Mutations in a minibinder against RimI

The target is ribosomal protein S18 acetylase RimI, from the FCB group.

Target sequence: MEFRIATAADIPGMSRVRFAVQENQLSDPSLVTPENYREMIGEKGAGWVCAVAGEVVGFSIVDLTEANVWALFVDPTYAGRGIGRKLHDEMLAWSLAQGQQHLWLSTDSGTRAEAFYRKAGWQQTGTAPNGEVRFELSLPAWSSRFQAAE

Starting minibinder sequence: MTEDERLARRFMELTSELWSAVDDGESTGEIAVRLKNVAEGMEDPEKRERMEKAAKVLAKLAEAYQAQ

Predicted complex (target, then binder):
Amino acid sequence: MEFRIATAADIPGMSRVRFAVQENQLSDPSLVTPENYREMIGEKGAGWVCAVAGEVVGFSIVDLTEANVWALFVDPTYAGRGIGRKLHDEMLAWSLAQGQQHLWLSTDSGTRAEAFYRKAGWQQTGTAPNGEVRFELSLPAWSSRFQAAE
Amino acid sequence: MTEDERLARRFMELTSELWSAVDDGESTGEIAVRLKNVAEGMEDPEKRERMEKAAKVLAKLAEAYQAQ
């Protein structure tokens, strides 16, 4: 597996993975354009991909302007291999380096994504009328988990 | 592009190299040292401190993944 910085050439692969994940969820998917991806991996934030044999199988994108996990998706056929956790941790470490104090996200309740975020230490701070749960994470608190070693 | 912007880009590249090395079962120590060196080269003291902390977190994560 290859982990690398997301570029505009990855947008078709990232879009395919998002679509594959959203077909497996009960959420109402948002329309997302190539321009939305370009803005997020350019001036607004940064993105990372995991590729297998040249094919994008997972990606993460942070929106630094809104302090938001804009995307974290892994192709369902590659689930359970630690890809999502690596993409998540890379994104959080980078956000920490950029001076972010907190990140937030929304996800559907009762899903693998919700369970993933709870296990990773995200705290539920609300619910939306559409049934999505809002999570928040303190980056200093998250990073303190790794500072016990001297 | 400023020197700090160049170093920040290099930091991102090294982080991805770190994860690929973890996944391939390769040594990560040299890459972790390079991450630290890039962070220490930042001219802005606040950016330097944050990036040094991030480099330490990434190094510990890589060690934890390889111990599994």
């Amino acid at each position: 597996m290859e982990f690398r910085i997301a570029t505009a050439a990855d947008i078709p692969g990232m879009s395919r993975v998002r679509f594959a994940v959203q077909e497996n969820q009960l959420s109402d998917p948002s329309l997302v354009t190539p321009e939305n991806y370009r803005e997020m991996i350019g001036e607004k934030g940064a993105g990372w991909v995991c590729a297998v044999a040249g094919e994008v199988v997972g990606f993460s994108i942070v929106d630094l302007t809104e302090a938001n996990v804009w995307a974290l998706f892994v192709d369902p056929t590659y689930a359970g291999r630690g890809i999502g956790r690596k993409l998540h941790d890379e994104m959080l470490a980078w956000s920490l380096a950029q001076g972010q104090q907190h990140l937030w996200l929304s996800t559907d309740s009762g899903t693998r994504a919700e369970a993933f975020y709870r296990k990773a230490g995200w705290q539920q701070t609300g619910t939306a009328p559409n049934g999505e749960v809002r999570f928040e994470l303190s980056l200093p608190a998250w990073s303190s988990r790794f500072q016990a070693a001297e | 592009m400023t020197e700090d912007e160049r170093l920040a880009r290099r930091f991102m590249e090294l982080t991805s190299e770190l994860w690929s090395a973890v996944d391939d079962g390769e040594s990560t120590g040299e890459i972790a040292v390079r991450l630290k060196n890039v962070a220490e080269g930042m001219e802005d003291p606040e950016k330097r401190e944050r990036m040094e902390k991030a480099a330490k977190v990434l190094a510990k994560l890589a060690e934890a993944y390889q111990a599994q």

Nothing here comes from an experiment: the structures and the effects on binding are all computed predictions.

Variant 1. The mutation p.Ser16Asp changes a serine in binder helix 1 that lies against the target's Arg4 and hydrogen-bonds to its Glu90. It is expected to reduce affinity sharply, so the starting design remains the running best. No reliable binding pose emerges, but a carboxylate placed beside Glu90 would probably be repelled.

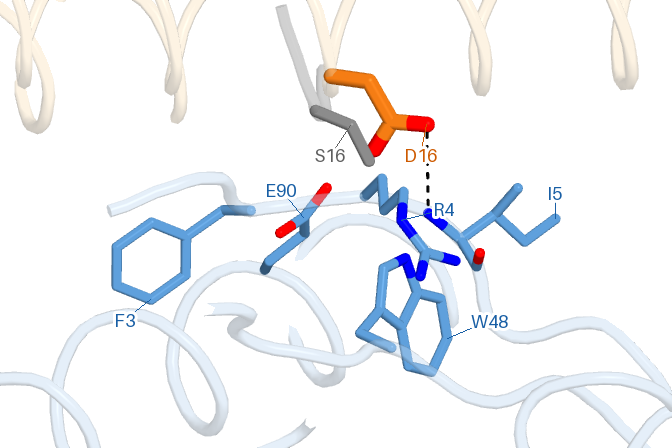
Close-up of p.Ser16Asp, with the old side chain in gray, the new one in orange, and target residues including Arg4 and Glu90 in blue. Dashes in these pictures mark polar contacts in a single prediction; the description keeps to bonds found in a majority of the models.

Variant 2. In binder helix 3, p.Tyr65Phe removes the hydroxyl from a tyrosine that rests on target Arg85 and Lys86 and hydrogen-bonds to Asp89. The change is expected to reduce affinity and is set aside. The variant cannot be placed with confidence, though the missing bond to Asp89 is the natural suspect.

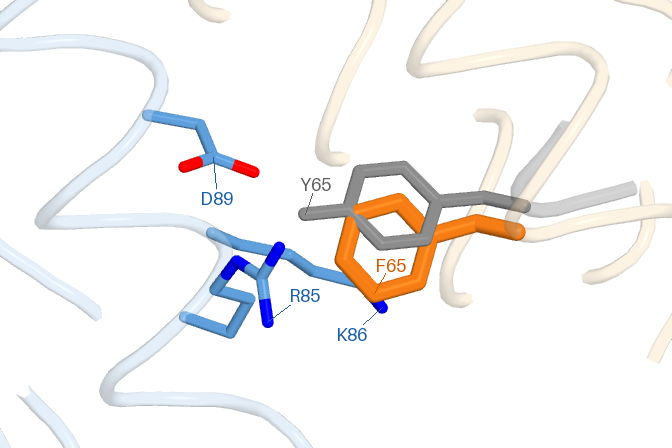
The p.Tyr65Phe site with target Arg85, Lys86 and Asp89.

Variant 3. Binder Ser20, in helix 1, hydrogen-bonds to the backbone of target Phe3, and p.Ser20Thr adds a methyl group to it. This is expected to enhance affinity and becomes the running best. Threonine makes the same bond, so the contacts don't explain the gain; its branched side chain may hold the hydroxyl more steadily.

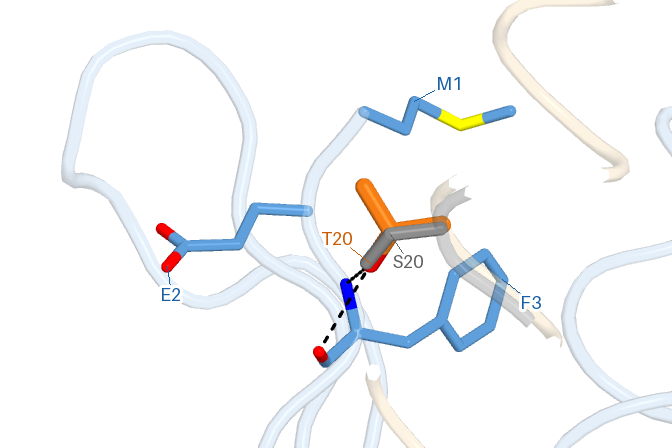
Target Met1, Glu2 and Phe3 around p.Ser20Thr.

Variant 4. With p.Tyr65His, a smaller ring replaces the binder tyrosine that spans target Arg85, Lys86 and Asp89. A large reduction in affinity is expected, and tyrosine stays. Histidine still meets Arg85 and Lys86, and binder Arg50 gains contact with target Gln98, but the Asp89 bond is absent, probably because histidine cannot reach as far.

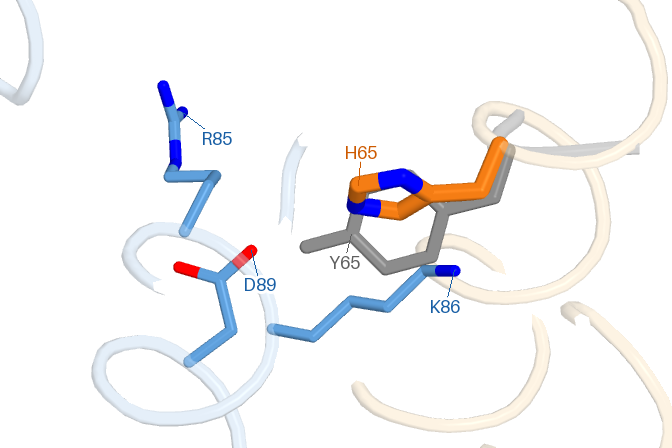
Close-up of p.Tyr65His beside target Arg85, Lys86 and Asp89.

Variant 5. The mutation p.Tyr65Gln puts a flexible amide where the ring lies on target Arg85 and Lys86 and bonds to Asp89. It is expected to reduce affinity and is not kept. Glutamine only grazes Lys86, which suggests that polarity alone cannot stand in for tyrosine.

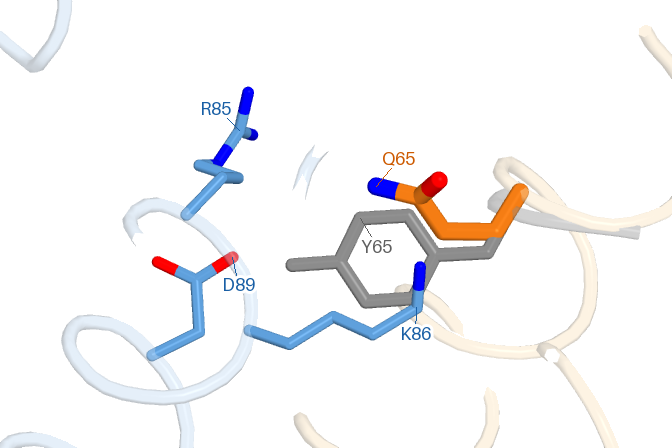
Target Arg85, Lys86 and Asp89 around p.Tyr65Gln.

Variant 6. In helix 1, p.Thr15Ser trims a methyl group from a binder residue that sits against target Glu90. Affinity is expected to be enhanced, and Ser15 joins Thr20 in the running best. Serine keeps the contact and adds a hydrogen bond to Glu90, while binder Phe11 picks up contact with target Trp94. Without the methyl, the hydroxyl may turn more freely toward the carboxylate.

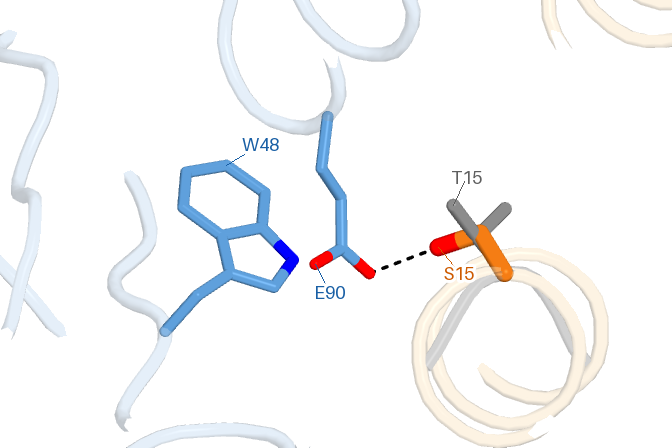
The p.Thr15Ser site with target Trp48 and Glu90.

Variant 7. Binder Leu61, in helix 3, nestles against target Asp89, Trp142 and Phe146; p.Leu61Asn makes it polar. This is expected to reduce affinity greatly, so leucine is retained. Asparagine keeps Phe146 and hydrogen-bonds to Asp89, but it leaves Trp142, and binder Tyr65 loses its own Asp89 bond. The new bond seems poor compensation for those losses.

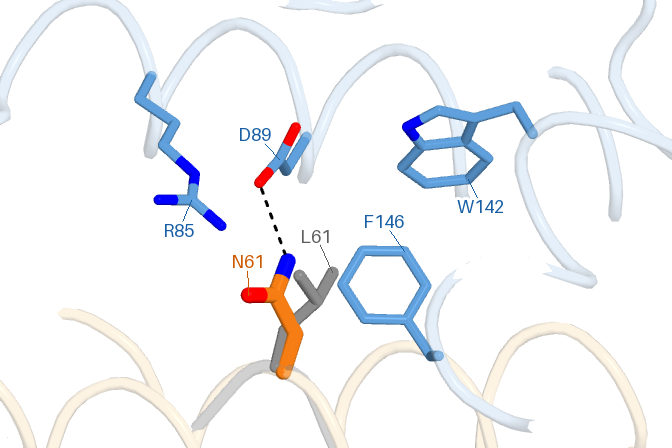
Close-up of p.Leu61Asn with target Asp89, Trp142 and Phe146.

Variant 8. One turn earlier, p.Val57Phe enlarges a binder valine that touches target Trp142, Ser143 and Phe146. The expected result is a steep reduction in affinity, and the variant is dropped. There is no dependable pose to inspect; the ring may simply be too big for the space.

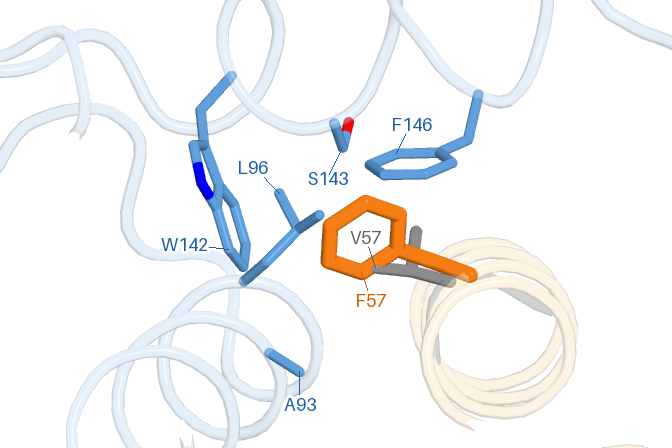
Target Trp142, Ser143 and Phe146 around p.Val57Phe.

Variant 9. The mutation p.Lys53Tyr replaces a helix 3 lysine that lies along target Leu96 and hydrogen-bonds to Ser143. It is expected to leave affinity about the same, and the running best keeps lysine. Tyrosine preserves both interactions and also leans on Ser143, so the positive charge appears dispensable.

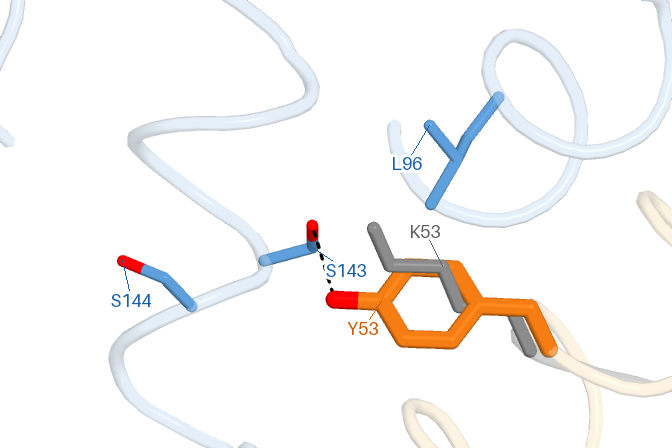
The p.Lys53Tyr site with target Leu96, Ser143 and Ser144.

Variant 10. In the running best, Tyr65 hydrogen-bonds to both target Arg85 and Asp89 while resting on Arg85 and Lys86. Replacing it through p.Tyr65Met is expected to reduce affinity severely, and the change is discarded. Methionine meets target Phe146 instead, and the binder shifts. Its Trp19, Asp23 and Val57 find new contacts, but its Ala8 leaves target Trp94, its Met12 leaves Trp48, and its Ser15 loses the Glu90 bond. Tyrosine may therefore help position the whole binder.

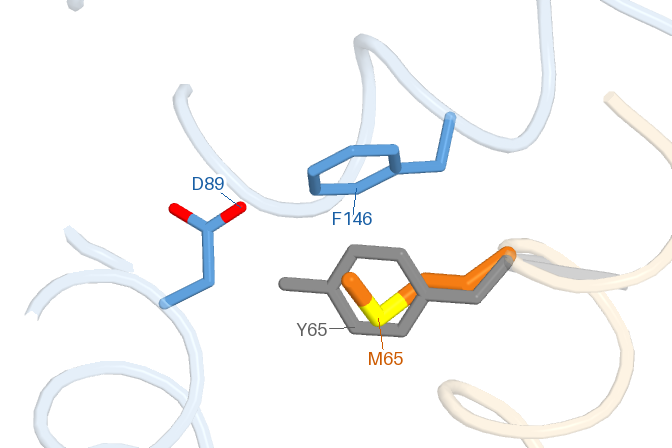
Close-up of p.Tyr65Met with target Asp89 and Phe146, the old binder superimposed on the new pose.

Variant 11. With p.Leu61Glu, an acid takes the place of the binder leucine beside target Asp89, Trp142 and Phe146. Affinity is expected to be much reduced, so Leu61 stays. No convincing pose is found. As with asparagine, a polar group probably suits this aromatic patch badly, and Asp89 could also repel the charge.

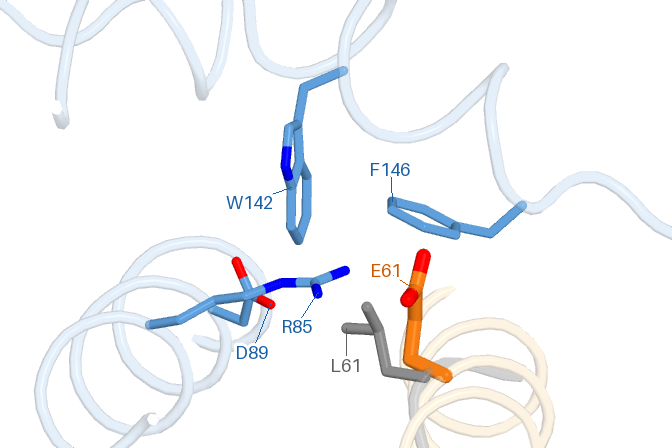
The p.Leu61Glu variant superimposed on the earlier design's pose, with target Asp89, Trp142 and Phe146.

Variant 12. Binder Ser15 touches and hydrogen-bonds to target Glu90; p.Ser15Val makes it branched and nonpolar. The mutation is expected to reduce affinity strongly and is rejected. Valine still touches Glu90 but cannot bond to it. Of the three residues seen here, only serine makes that bond, which likely accounts for its advantage.

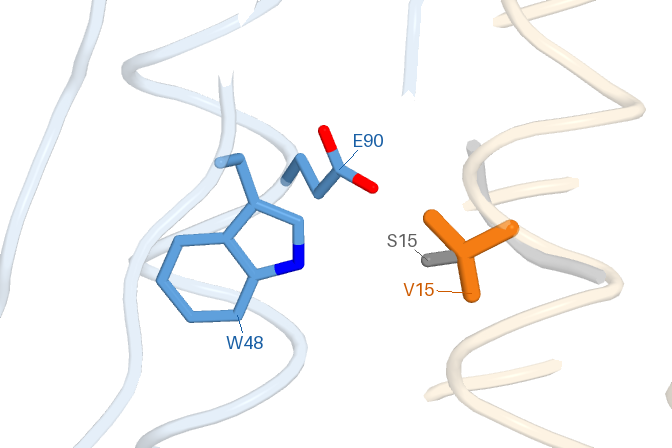
Target Trp48 and Glu90 beside p.Ser15Val.

Variant 13. The mutation p.Tyr65Leu substitutes an aliphatic side chain for the tyrosine that engages target Arg85, Lys86 and Asp89. It is expected to reduce affinity by a wide margin, leaving the running best unchanged. Leucine contacts only Lys86, and binder Asp23 comes away from target Phe3. Hydrophobic bulk apparently cannot replace the ring and its hydroxyl.

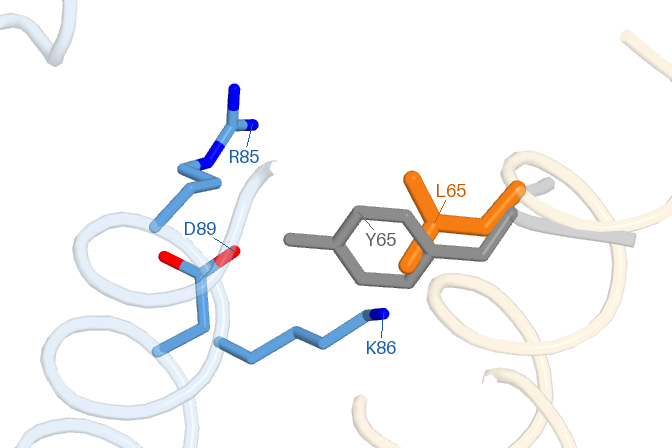
The p.Tyr65Leu site with target Arg85, Lys86 and Asp89.

Variant 14. At binder Thr20, which bonds to the backbone of target Phe3, p.Thr20Arg introduces a long, charged side chain. A large reduction in affinity is expected, and threonine is kept. Arginine finds no stable partner, binder Ala8 and Phe11 lose target Trp94, and binder Trp19 loses its bond to the target's Lys86 backbone. A short hydroxyl side chain seems better matched to this close approach.

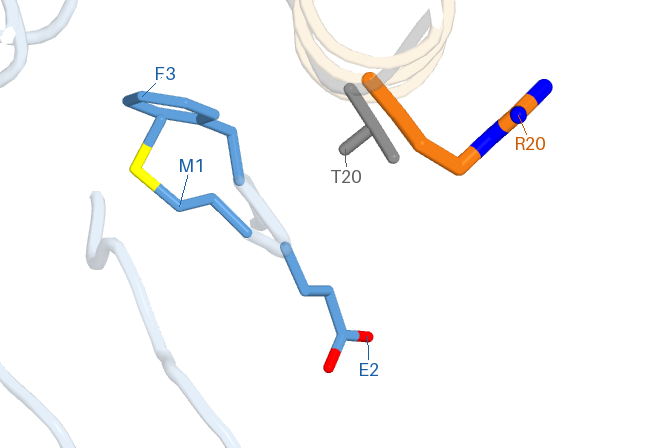
Close-up of p.Thr20Arg with target Met1, Glu2 and Phe3.

Variant 15. In helix 3, p.Lys60Arg swaps one basic residue for another where the binder lies against target Phe146. Essentially no change in affinity is expected, and lysine remains. Arginine makes the same contact, presumably because either long side chain can cover the ring.

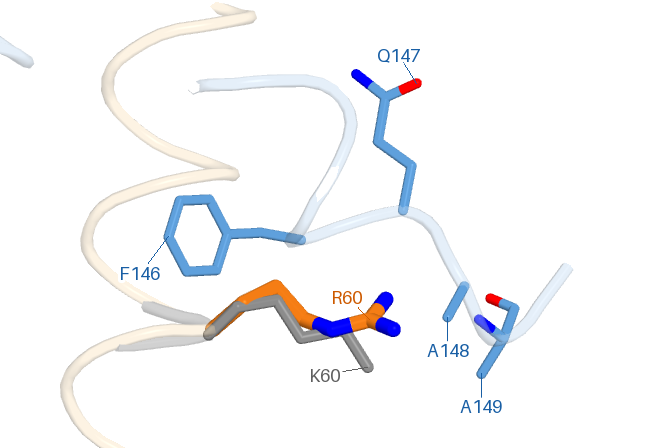
Target Phe146, Gln147, Ala148 and Ala149 around p.Lys60Arg.

Variant 16. Binder Met51, also in helix 3, only brushes target Trp94, Ala97 and Gln98. Here p.Met51His is expected to enhance affinity, and it enters the running best. Histidine settles against Ala97, although binder Ala8 and Phe11 lose contact with Trp94. The firmer seat on Ala97 may outweigh those losses, but the contacts alone don't establish that.

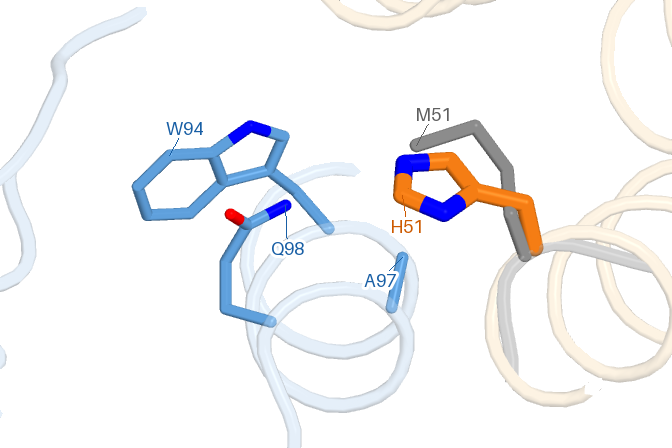
The p.Met51His site with target Trp94, Ala97 and Gln98.

Variant 17. The mutation p.Met12Phe replaces a helix 1 methionine lodged among target Ile5, Trp48 and Trp94. It is expected to reduce affinity sharply and is not carried forward. Phenylalanine retains Ile5 and Trp94 but misses Trp48, and binder Ser15 loses its packing against target Glu90. A flexible chain probably follows this surface better than a rigid ring.

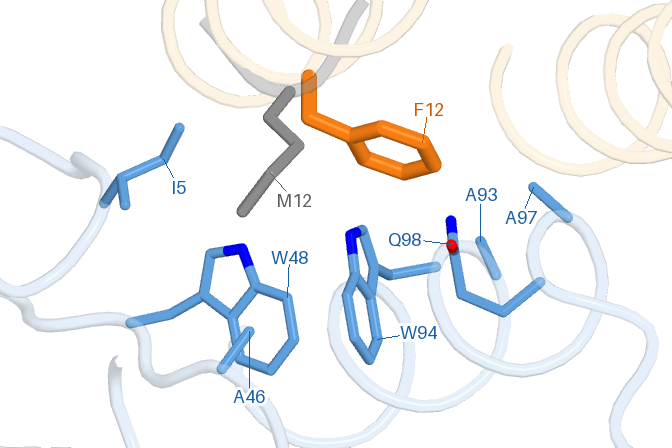
Close-up of p.Met12Phe with target residues including Ile5, Trp48 and Trp94.

Variant 18. With p.Thr20Ser, the binder residue bonded to the backbone of target Phe3 returns to its starting identity. The reversal is expected to reduce affinity, so Thr20 stays. The bond persists, as in variant 3, again pointing to a benefit from the methyl group that the contacts don't reveal.

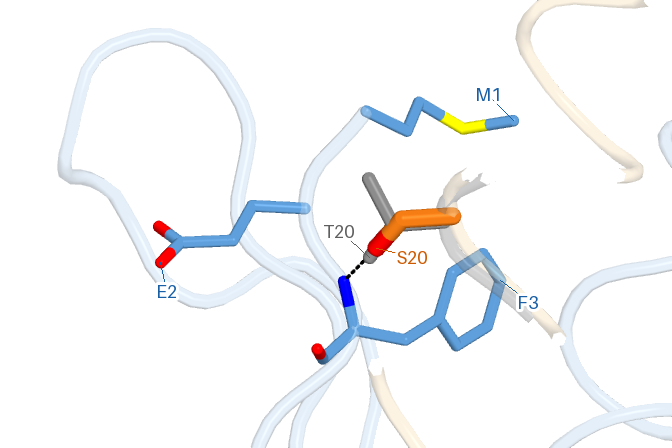
Target Met1, Glu2 and Phe3 beside p.Thr20Ser.

Variant 19. Binder Trp19, in helix 1, covers target Phe3, Lys86 and Glu90 and hydrogen-bonds to the Lys86 backbone; p.Trp19Met gives it a slimmer side chain. This is expected to enhance affinity and becomes the running best. Methionine touches all three residues without the hydrogen bond. Binder Val22 now reaches Lys86, while binder Asp23 loses its salt bridge to that lysine. Less bulk may let the helix fit more comfortably.

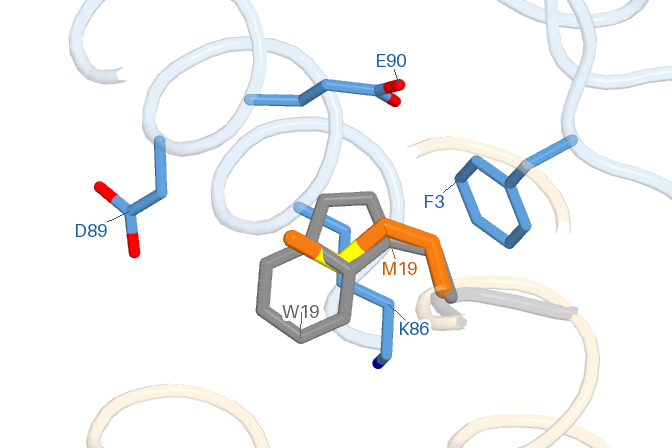
The p.Trp19Met site with target Phe3, Lys86, Asp89 and Glu90.

The best design overall carries p.Thr15Ser/p.Trp19Met/p.Ser20Thr/p.Met51His, a combination expected to enhance affinity greatly over the starting design, and its interface is predicted with confidence.

Final minibinder sequence: MTEDERLARRFMELSSELMTAVDDGESTGEIAVRLKNVAEGMEDPEKRERHEKAAKVLAKLAEAYQAQ

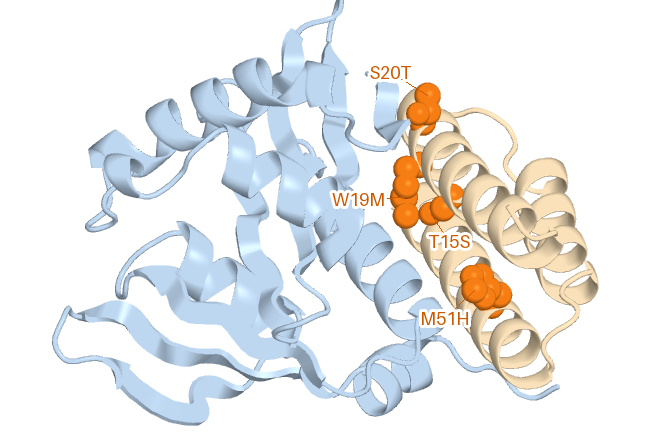
The whole final complex, with the target in pale blue, the binder in pale orange, and side chains that differ from the start as orange spheres.

Against RimI, the predictions favor a binder whose helix 1 combines small hydroxyl residues with flexible hydrophobic ones. Ser15 and Ser16 bond to target Glu90, and Thr20 bonds to the backbone of target Phe3. Met12 fits among target Ile5, Trp48 and Trp94, while Met19 spans target Phe3, Lys86 and Glu90.

On helix 3, they favor the aliphatic Val57 and Leu61 against target Trp142 and Phe146, and His51 against target Ala97. Binder Tyr65, with its ring on target Arg85 and Lys86 and its hydrogen bond to Asp89, outperforms every replacement tried. Binder positions 53 and 60 look more forgiving, though each judgment rests on one substitution.

The changes to avoid in the binder, according to these predictions, are acids at 16 or 61, which face target carboxylates; an amide at 61; phenylalanine at 12 or 57; and replacements that remove the hydroxyl at 15, 20 or 65.